# Design review: a minibinder against a DUF2218 protein

A tryptophan in a loop, with an arginine beside it, marked the binding site on this target, a DUF2218 domain-containing protein from Alphaproteobacteria. The rest of the site was mostly helical and rich in lysine and histidine. Nothing was tested at the bench: all structures and binding outcomes were computed.

Target sequence: MPACHVTISTDHASKYLQQLCKHFAHKVDVNYDKEAGFAALPPGPCTLKASATELYIYCQSDKTNALPISRSIVETHLVKFAWRENLTIIWQDCPDLEEQKKEAQHG

Starting minibinder, 89 residues: MIKVEVEDDNLSFTLYVEIDEDGDPVVFVYAKDDFGYVADMYEKDDKLYASIIDIKDNEPLILEIDYSSGEITVTVYDENGKELDKKVN

In silico complex, binder last:
Amino acid sequence: MPACHVTISTDHASKYLQQLCKHFAHKVDVNYDKEAGFAALPPGPCTLKASATELYIYCQSDKTNALPISRSIVETHLVKFAWRENLTIIWQDCPDLEEQKKEAQHG
Amino acid sequence: MIKVEVEDDNLSFTLYVEIDEDGDPVVFVYAKDDFGYVADMYEKDDKLYASIIDIKDNEPLILEIDYSSGEITVTVYDENGKELDKKVN
């Protein structure tokens, strides 16, 4: 299943996680506390985790071309909640696990 | 916390302005039929300004948040600068 993730350095990770989840809960199914969150966004599910210094966000989907939409939804709201600071948000795609298993078997 | 409801023939927004744990205002935006969002934010003269849009209509509202006193004042303007609403907490 296609996926992407980002790790964002910030001392306010728990605050942003809760603000994002509170916002999404108005429209979709969400479960969260101060350290972890889940939101059933329309393109696909997103999981969030917060430490004292990092906000981690993981989005996945089996829908065609859905991950760019997930990234846009998350980024649009996150950068506005974090309006006091300039967050560095650089997403990474996850490789297909079935392709990795085939490559490892031959390699 | 201040709740502002803006509704006319073409627009329907519910806005929540909260002060976060660090003393900074934060804006939550909801459109009746879809996601609303903050398109831009900047601070000037101890006030926070935000452009609020409905993803379907793309008709911006301007939010002015005065939080410099012990009282929060939120004023909503249309794209032409006409005041639509004003709330004080």

The binder met the site with β-strands and loops. Its acidic residues paired with target K15, K22 and R84, while its F28 and Y30 lay around target H23. Each variant introduced binder substitutions into the incumbent, the best design so far, and was compared with it.

## 1. E5→T, L11→I, P25→L, I55→P

With E5→T, L11→I, P25→L and I55→P, predicted binding was much weaker. Only P25, in strand 3, had made steady contact, resting on target W83 and hydrogen-bonding to it through the backbone. The variant could not be placed reliably, and no single substitution could be blamed.

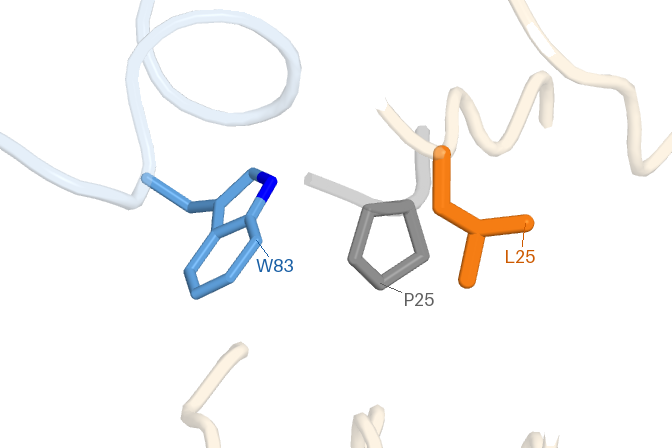
P25→L beside target W83, with the old side chain in gray, the new one in orange and the target in blue. Only one of the repeated predictions is pictured each time, with dashes for its possible hydrogen bonds; a bond that most other predictions lack is treated as absent in the text.

## 2. F28→W, A31→M, D40→E

F28→W, A31→M and D40→E were predicted to weaken binding greatly. Binder F28 had nestled among target Q19, K22, H23 and F81, and A31 had made a backbone hydrogen bond to target K27. Larger side chains may have crowded strand 3, though no dependable pose emerged to show it.

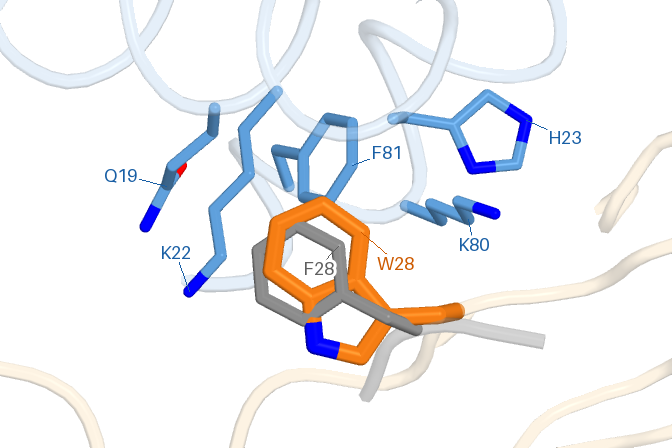
F28→W among target Q19, K22, H23, K80 and F81.

## 3. D22→P

D22→P alone was computed to be highly unfavorable. This loop aspartate had formed a hydrogen bond with target H12 and a salt bridge with target K15. Proline lacks the carboxylate and restricts the backbone, and either change could explain why the binder's position became uncertain.

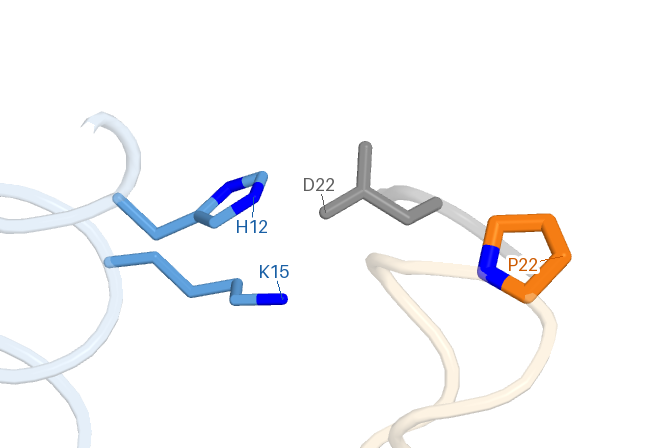
D22→P laid onto the earlier pose, near target H12 and K15.

## 4. D22→F, F35→Y

Predicted binding was far weaker after D22→F and F35→Y. Phenylalanine could not replace the aspartate's bonds to target H12 and K15, the likeliest cost. Binder F35 had leaned on target K27, but the pose was too doubtful to show what an added hydroxyl did.

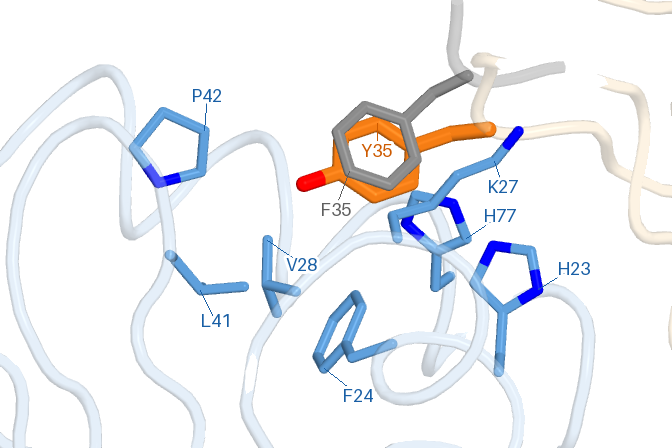
F35→Y with nearby target residues, including F24, K27 and H77.

## 5. E18→Q, D22→T, P25→L, D34→Q

Together, E18→Q, D22→T, P25→L and D34→Q were predicted to weaken binding sharply. Binder E18 and D22 had formed salt bridges with target K22 and K15, while P25 and D34 had made backbone hydrogen bonds to target W83 and K27. No trustworthy pose remained, plausibly because three negative charges had been removed opposite a basic surface.

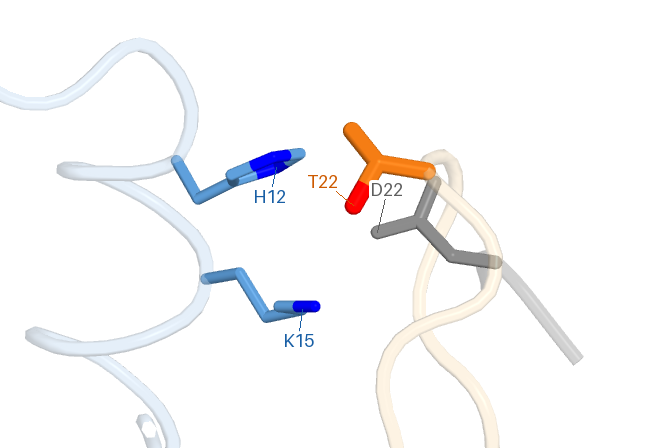
D22→T overlaid on the earlier pose, with target H12 and K15.

## 6. F35→A

F35→A left predicted binding about the same, and the incumbent stayed. The ring's contact with target K27 disappeared, as did the backbone hydrogen bonds from binder A31 and D34 to that lysine. In its starting arrangement, this loop apparently contributed little.

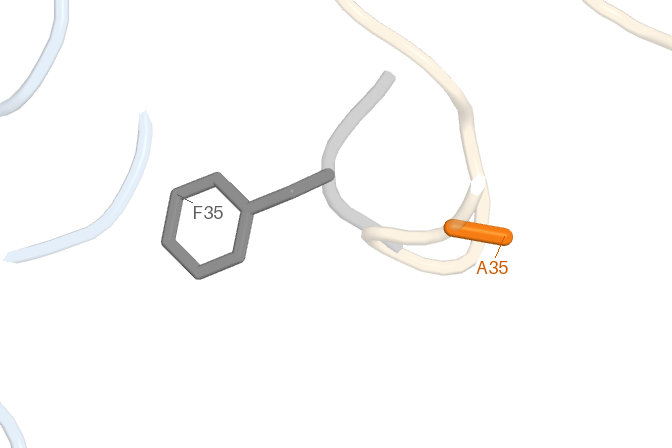
F35→A with the old binder laid onto the new pose and no target residue near enough to draw.

## 7. Y30→R

Y30→R was computed to be unfavorable. The tyrosine, in strand 3, had lain against target H23 and H26, and with arginine the binding mode was unclear. Losing an aromatic face and adding positive charge near the target's lysines could both have mattered.

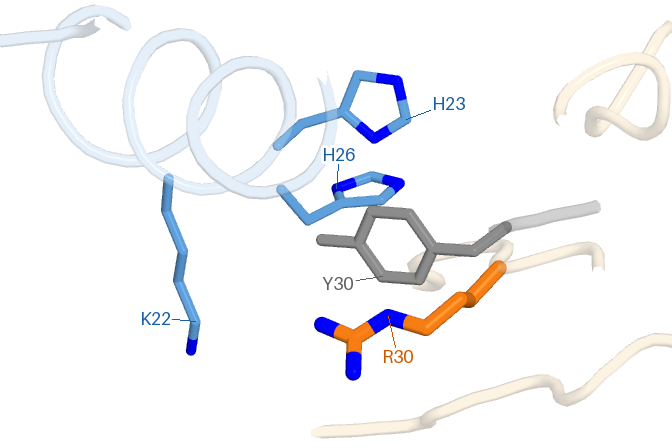
Y30→R near target K22, H23 and H26.

## 8. Y67→D

Predicted binding was weaker with Y67→D. This loop tyrosine had hydrogen-bonded to target R84. Aspartate offered a complementary charge but may have been too short to reach, an idea the uncertain pose could not confirm.

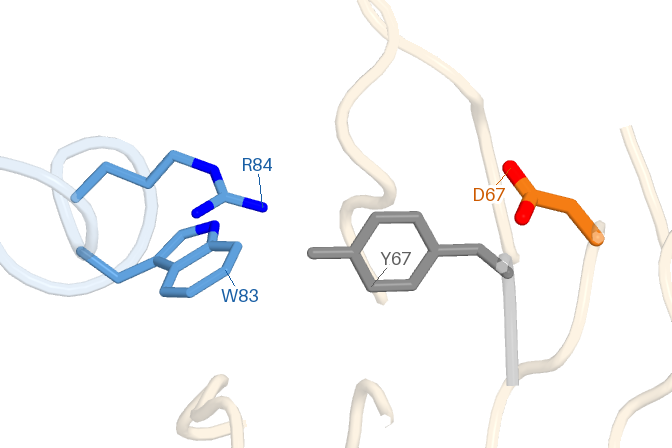
Y67→D beside target W83 and R84.

## 9. V38→S

V38→S was predicted to strengthen binding, and the variant became the incumbent. The strand 4 valine had pressed against target K80, whereas serine only grazed target T76. The gains lay elsewhere: binder V27 made a backbone hydrogen bond to target K80, and binder F35 settled against target L41 and I73. Removing a branched side chain may have let the surfaces fit more closely.

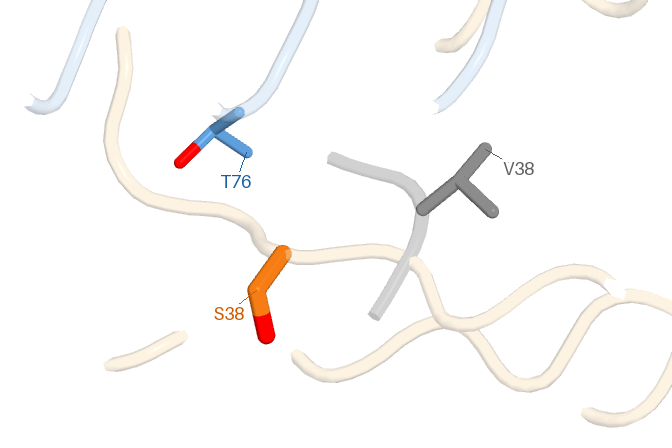
V38→S near target T76, with the old binder laid onto the new pose.

## 10. A31→V, D34→F, Y37→F

The combination of A31→V, D34→F and Y37→F was predicted to weaken binding. Binder V31 kept the backbone bond to target K27, and F34 spread across target F24, K27, L41, P42 and I73. However, binder F35 lost target F24, K27 and V28 while gaining I69, suggesting that the adjacent rings competed for one surface. Binder F37 still lay against target H77 and K80 but lacked tyrosine's hydrogen bond to the histidine.

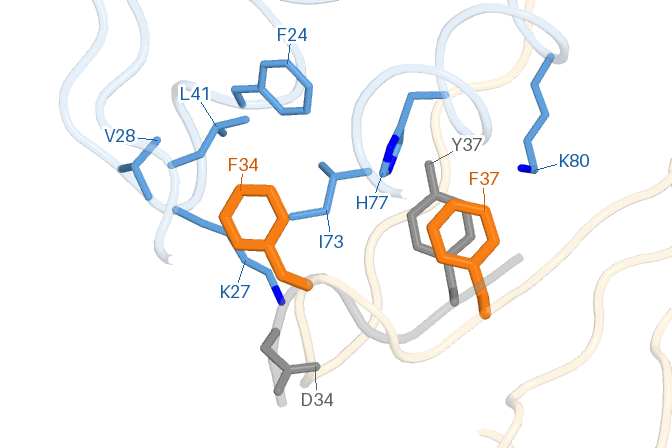
D34→F and Y37→F among target residues including F24, K27, H77 and K80.

## 11. F28→Y, V29→P, G36→F

With F28→Y, V29→P and G36→F, predicted binding was stronger, and all three were carried forward. Binder Y28 kept phenylalanine's partners, while position 29 switched from target K80 to H23. Where glycine had made no steady contact, binder F36 met target F24, K27, P42 and H77. That added packing was a plausible source of the gain, though it was not tested alone. Binder D40 also reached target K80, while binder D24 and P25 let go of target W83.

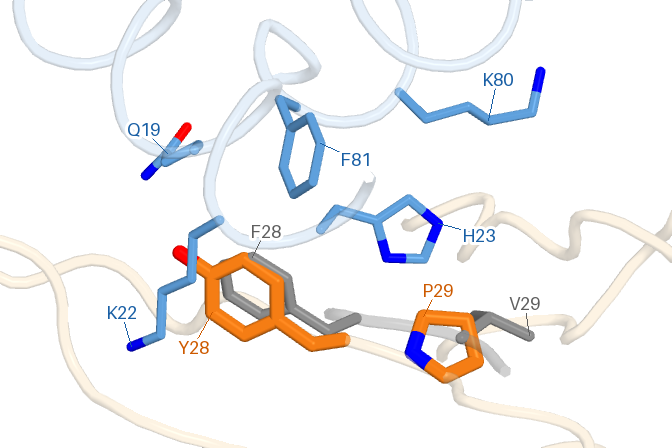
F28→Y and V29→P with target Q19, K22, H23, K80 and F81.

## 12. K3→E, L11→I, D34→P

K3→E, L11→I and D34→P were computed to be strongly unfavorable. Binder positions 3 and 11 made no steady target contact before or after. D34 had only brushed target K27, whereas P34 rested on it and made backbone hydrogen bonds to target H23 and H77. Binder F35 also gained target P42 and I73, so the contacts did not explain the loss.

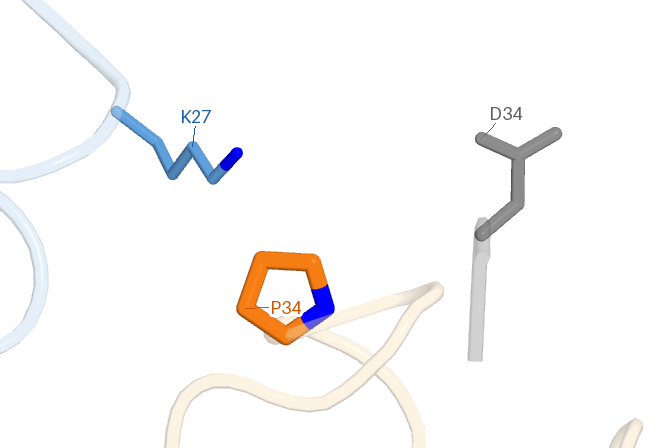
D34→P near target K27, with the old binder overlaid on the new pose.

## 13. L48→V, I55→P

L48→V and I55→P were computed to be favorable, giving a new incumbent. The smaller valine in strand 5 still touched target W83, while proline gave up isoleucine's contact with target S72. Target K27 gained a salt bridge to binder D33 and a backbone hydrogen bond to binder F35. Binder S38 now hydrogen-bonded to target K80, although binder Y67 lost its bond to target R84. The benefit therefore seemed indirect.

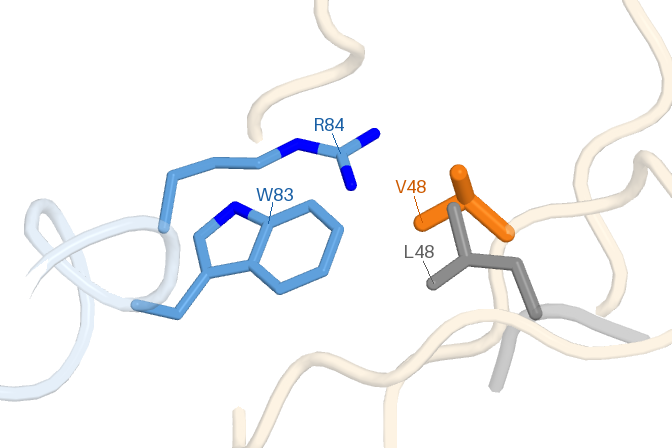
L48→V next to target W83 and R84.

## 14. E18→R, E43→I

Predicted binding became much weaker with E18→R and E43→I. These glutamates, in strands 2 and 4, had formed salt bridges with target K22 and R84 respectively, and E43 had also touched target W83. Reversing one charge and removing the other probably undid both pairings, though no reliable complex was obtained.

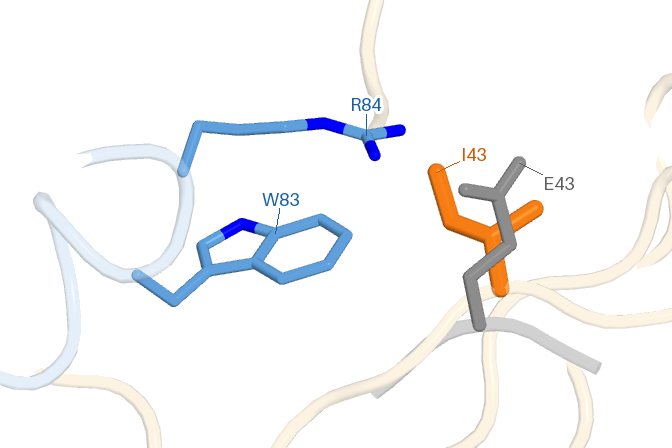
E43→I laid onto the earlier pose, beside target W83 and R84.

## 15. Y16→E, I53→K, D57→E, S68→K

Y16→E, I53→K, D57→E and S68→K were predicted to strengthen binding and were retained. In strand 2, position 16 traded packing against target H26 for a salt bridge with target K22. Binder K53 and E57 only skimmed target K80, and binder K68 made no steady contact. The new charge pair was the likeliest contributor, but its effect was not isolated.

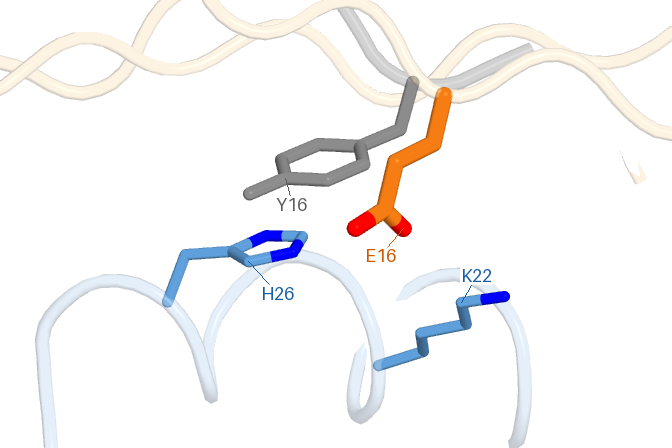
Y16→E with target K22 and H26.

## 16. P29→K, F36→M, M41→V

After P29→K, F36→M and M41→V, predicted binding was far weaker. Binder F36 had covered target F24, K27, I73 and H77, but methionine reached only target I73 and T76. Binder K29 scarcely met target H23, while V41 kept its contact with target W83. Binder D33 and F35 lost their polar bonds to target K27, which suggested a loosened loop that the return of binder P25 to target W83 could not offset.

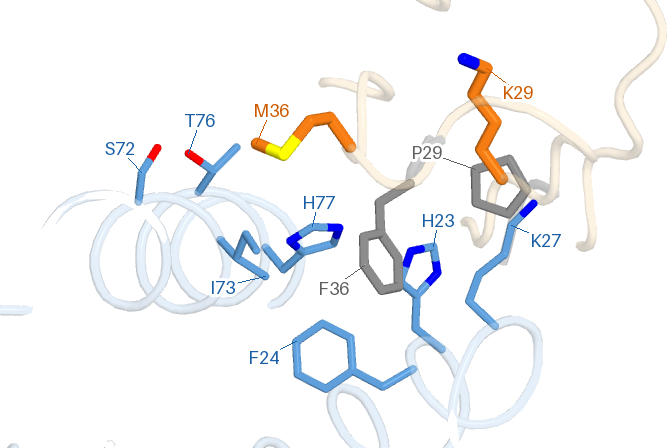
F36→M and P29→K among target residues including H23, F24, K27, I73 and H77.

## 17. E21→D, S38→T, E57→D, N58→D

E21→D, S38→T, E57→D and N58→D were computed to be very unfavorable. The shortened acids at 21 and 57 fell away from target K15 and K80, and position 58 remained out of contact. Binder T38 lay against target T76, H77 and K80 but lost serine's hydrogen bond to the lysine. Binder P29 and F35 also lost links to target H23 and K27. Threonine, branched like the original valine, may have disturbed the fit.

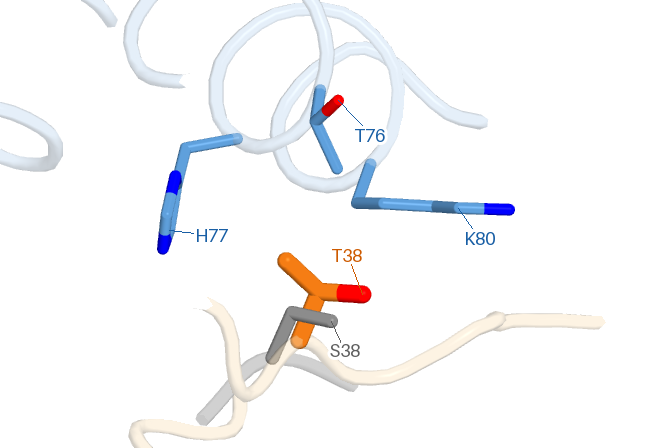
S38→T beside target T76, H77 and K80.

## 18. E16→Q, Y37→R, Y42→E, E43→Q

E16→Q, Y37→R, Y42→E and E43→Q were predicted to weaken binding greatly. The glutamines forfeited salt bridges to target K22 and R84, although Q43 hydrogen-bonded to the latter. Position 37 lost its backbone bond to target H23, and position 42 stayed at the fringe of target W83. Binder D33 released target K27 as binder D34 and F35 made new contacts with it. Poorer charge matching was a reasonable explanation.

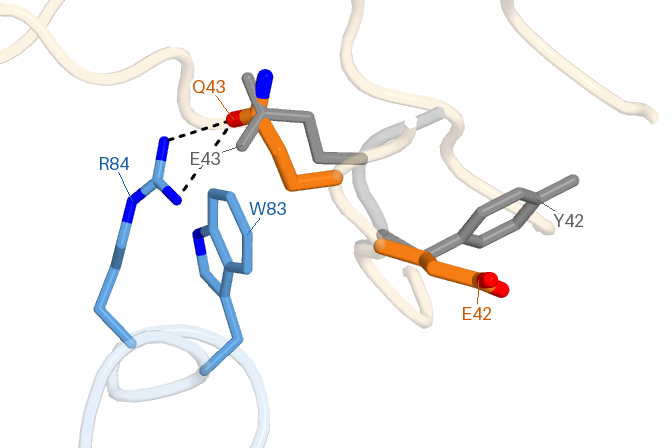
E43→Q and Y42→E near target W83 and R84.

## The best design and what the predictions favored

Variant 15 was the best overall, combining the substitutions of variants 9, 11, 13 and 15. Its interface was modelled with confidence, and its predicted binding was far stronger than the starting design's.

Final sequence: MIKVEVEDDNLSFTLEVEIDEDGDPVVYPYAKDDFFYSADMYEKDDKVYASIKDPKENEPLILEIDYKSGEITVTVYDENGKELDKKVN

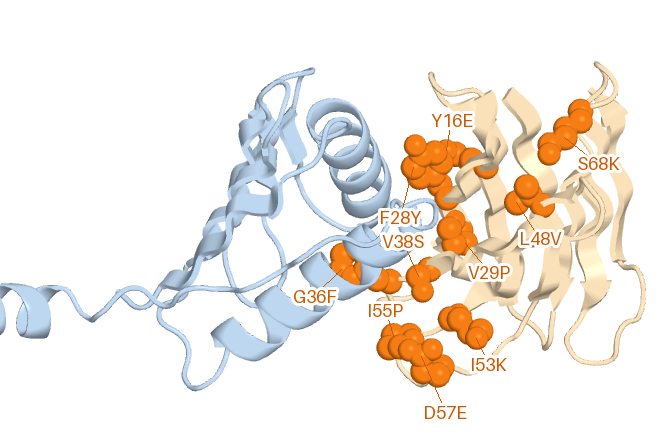
The final complex, with the target in pale blue, the binder in pale orange and side chains that differ from the start as orange spheres.

The predictions favored acidic side chains opposite the target's positive charges: binder E16 and E18 for target K22, D20 and D22 for target K15, D33 for target K27, D40 for target K80, and D24 and E43 for target R84.

They also favored aromatic rings at binder positions 28 and 30, against target H23 and H26, and phenylalanine at 36, against target F24, K27, I73 and H77. Nonpolar residues completed the packing, with binder V26 on target F81, P29 on target H23, and M41 and V48 on target W83. At position 38, beside target K80, they preferred a small, unbranched serine, the only gain traced to a single substitution.

The clearest changes to avoid were D22→P, Y30→R and Y67→D, each predicted to weaken the starting design's binding on its own. With less certainty, the combined variants argued against neutralizing or reversing the paired acids, enlarging position 28 to tryptophan, replacing the ring at 36, or crowding the loop with another ring at 34.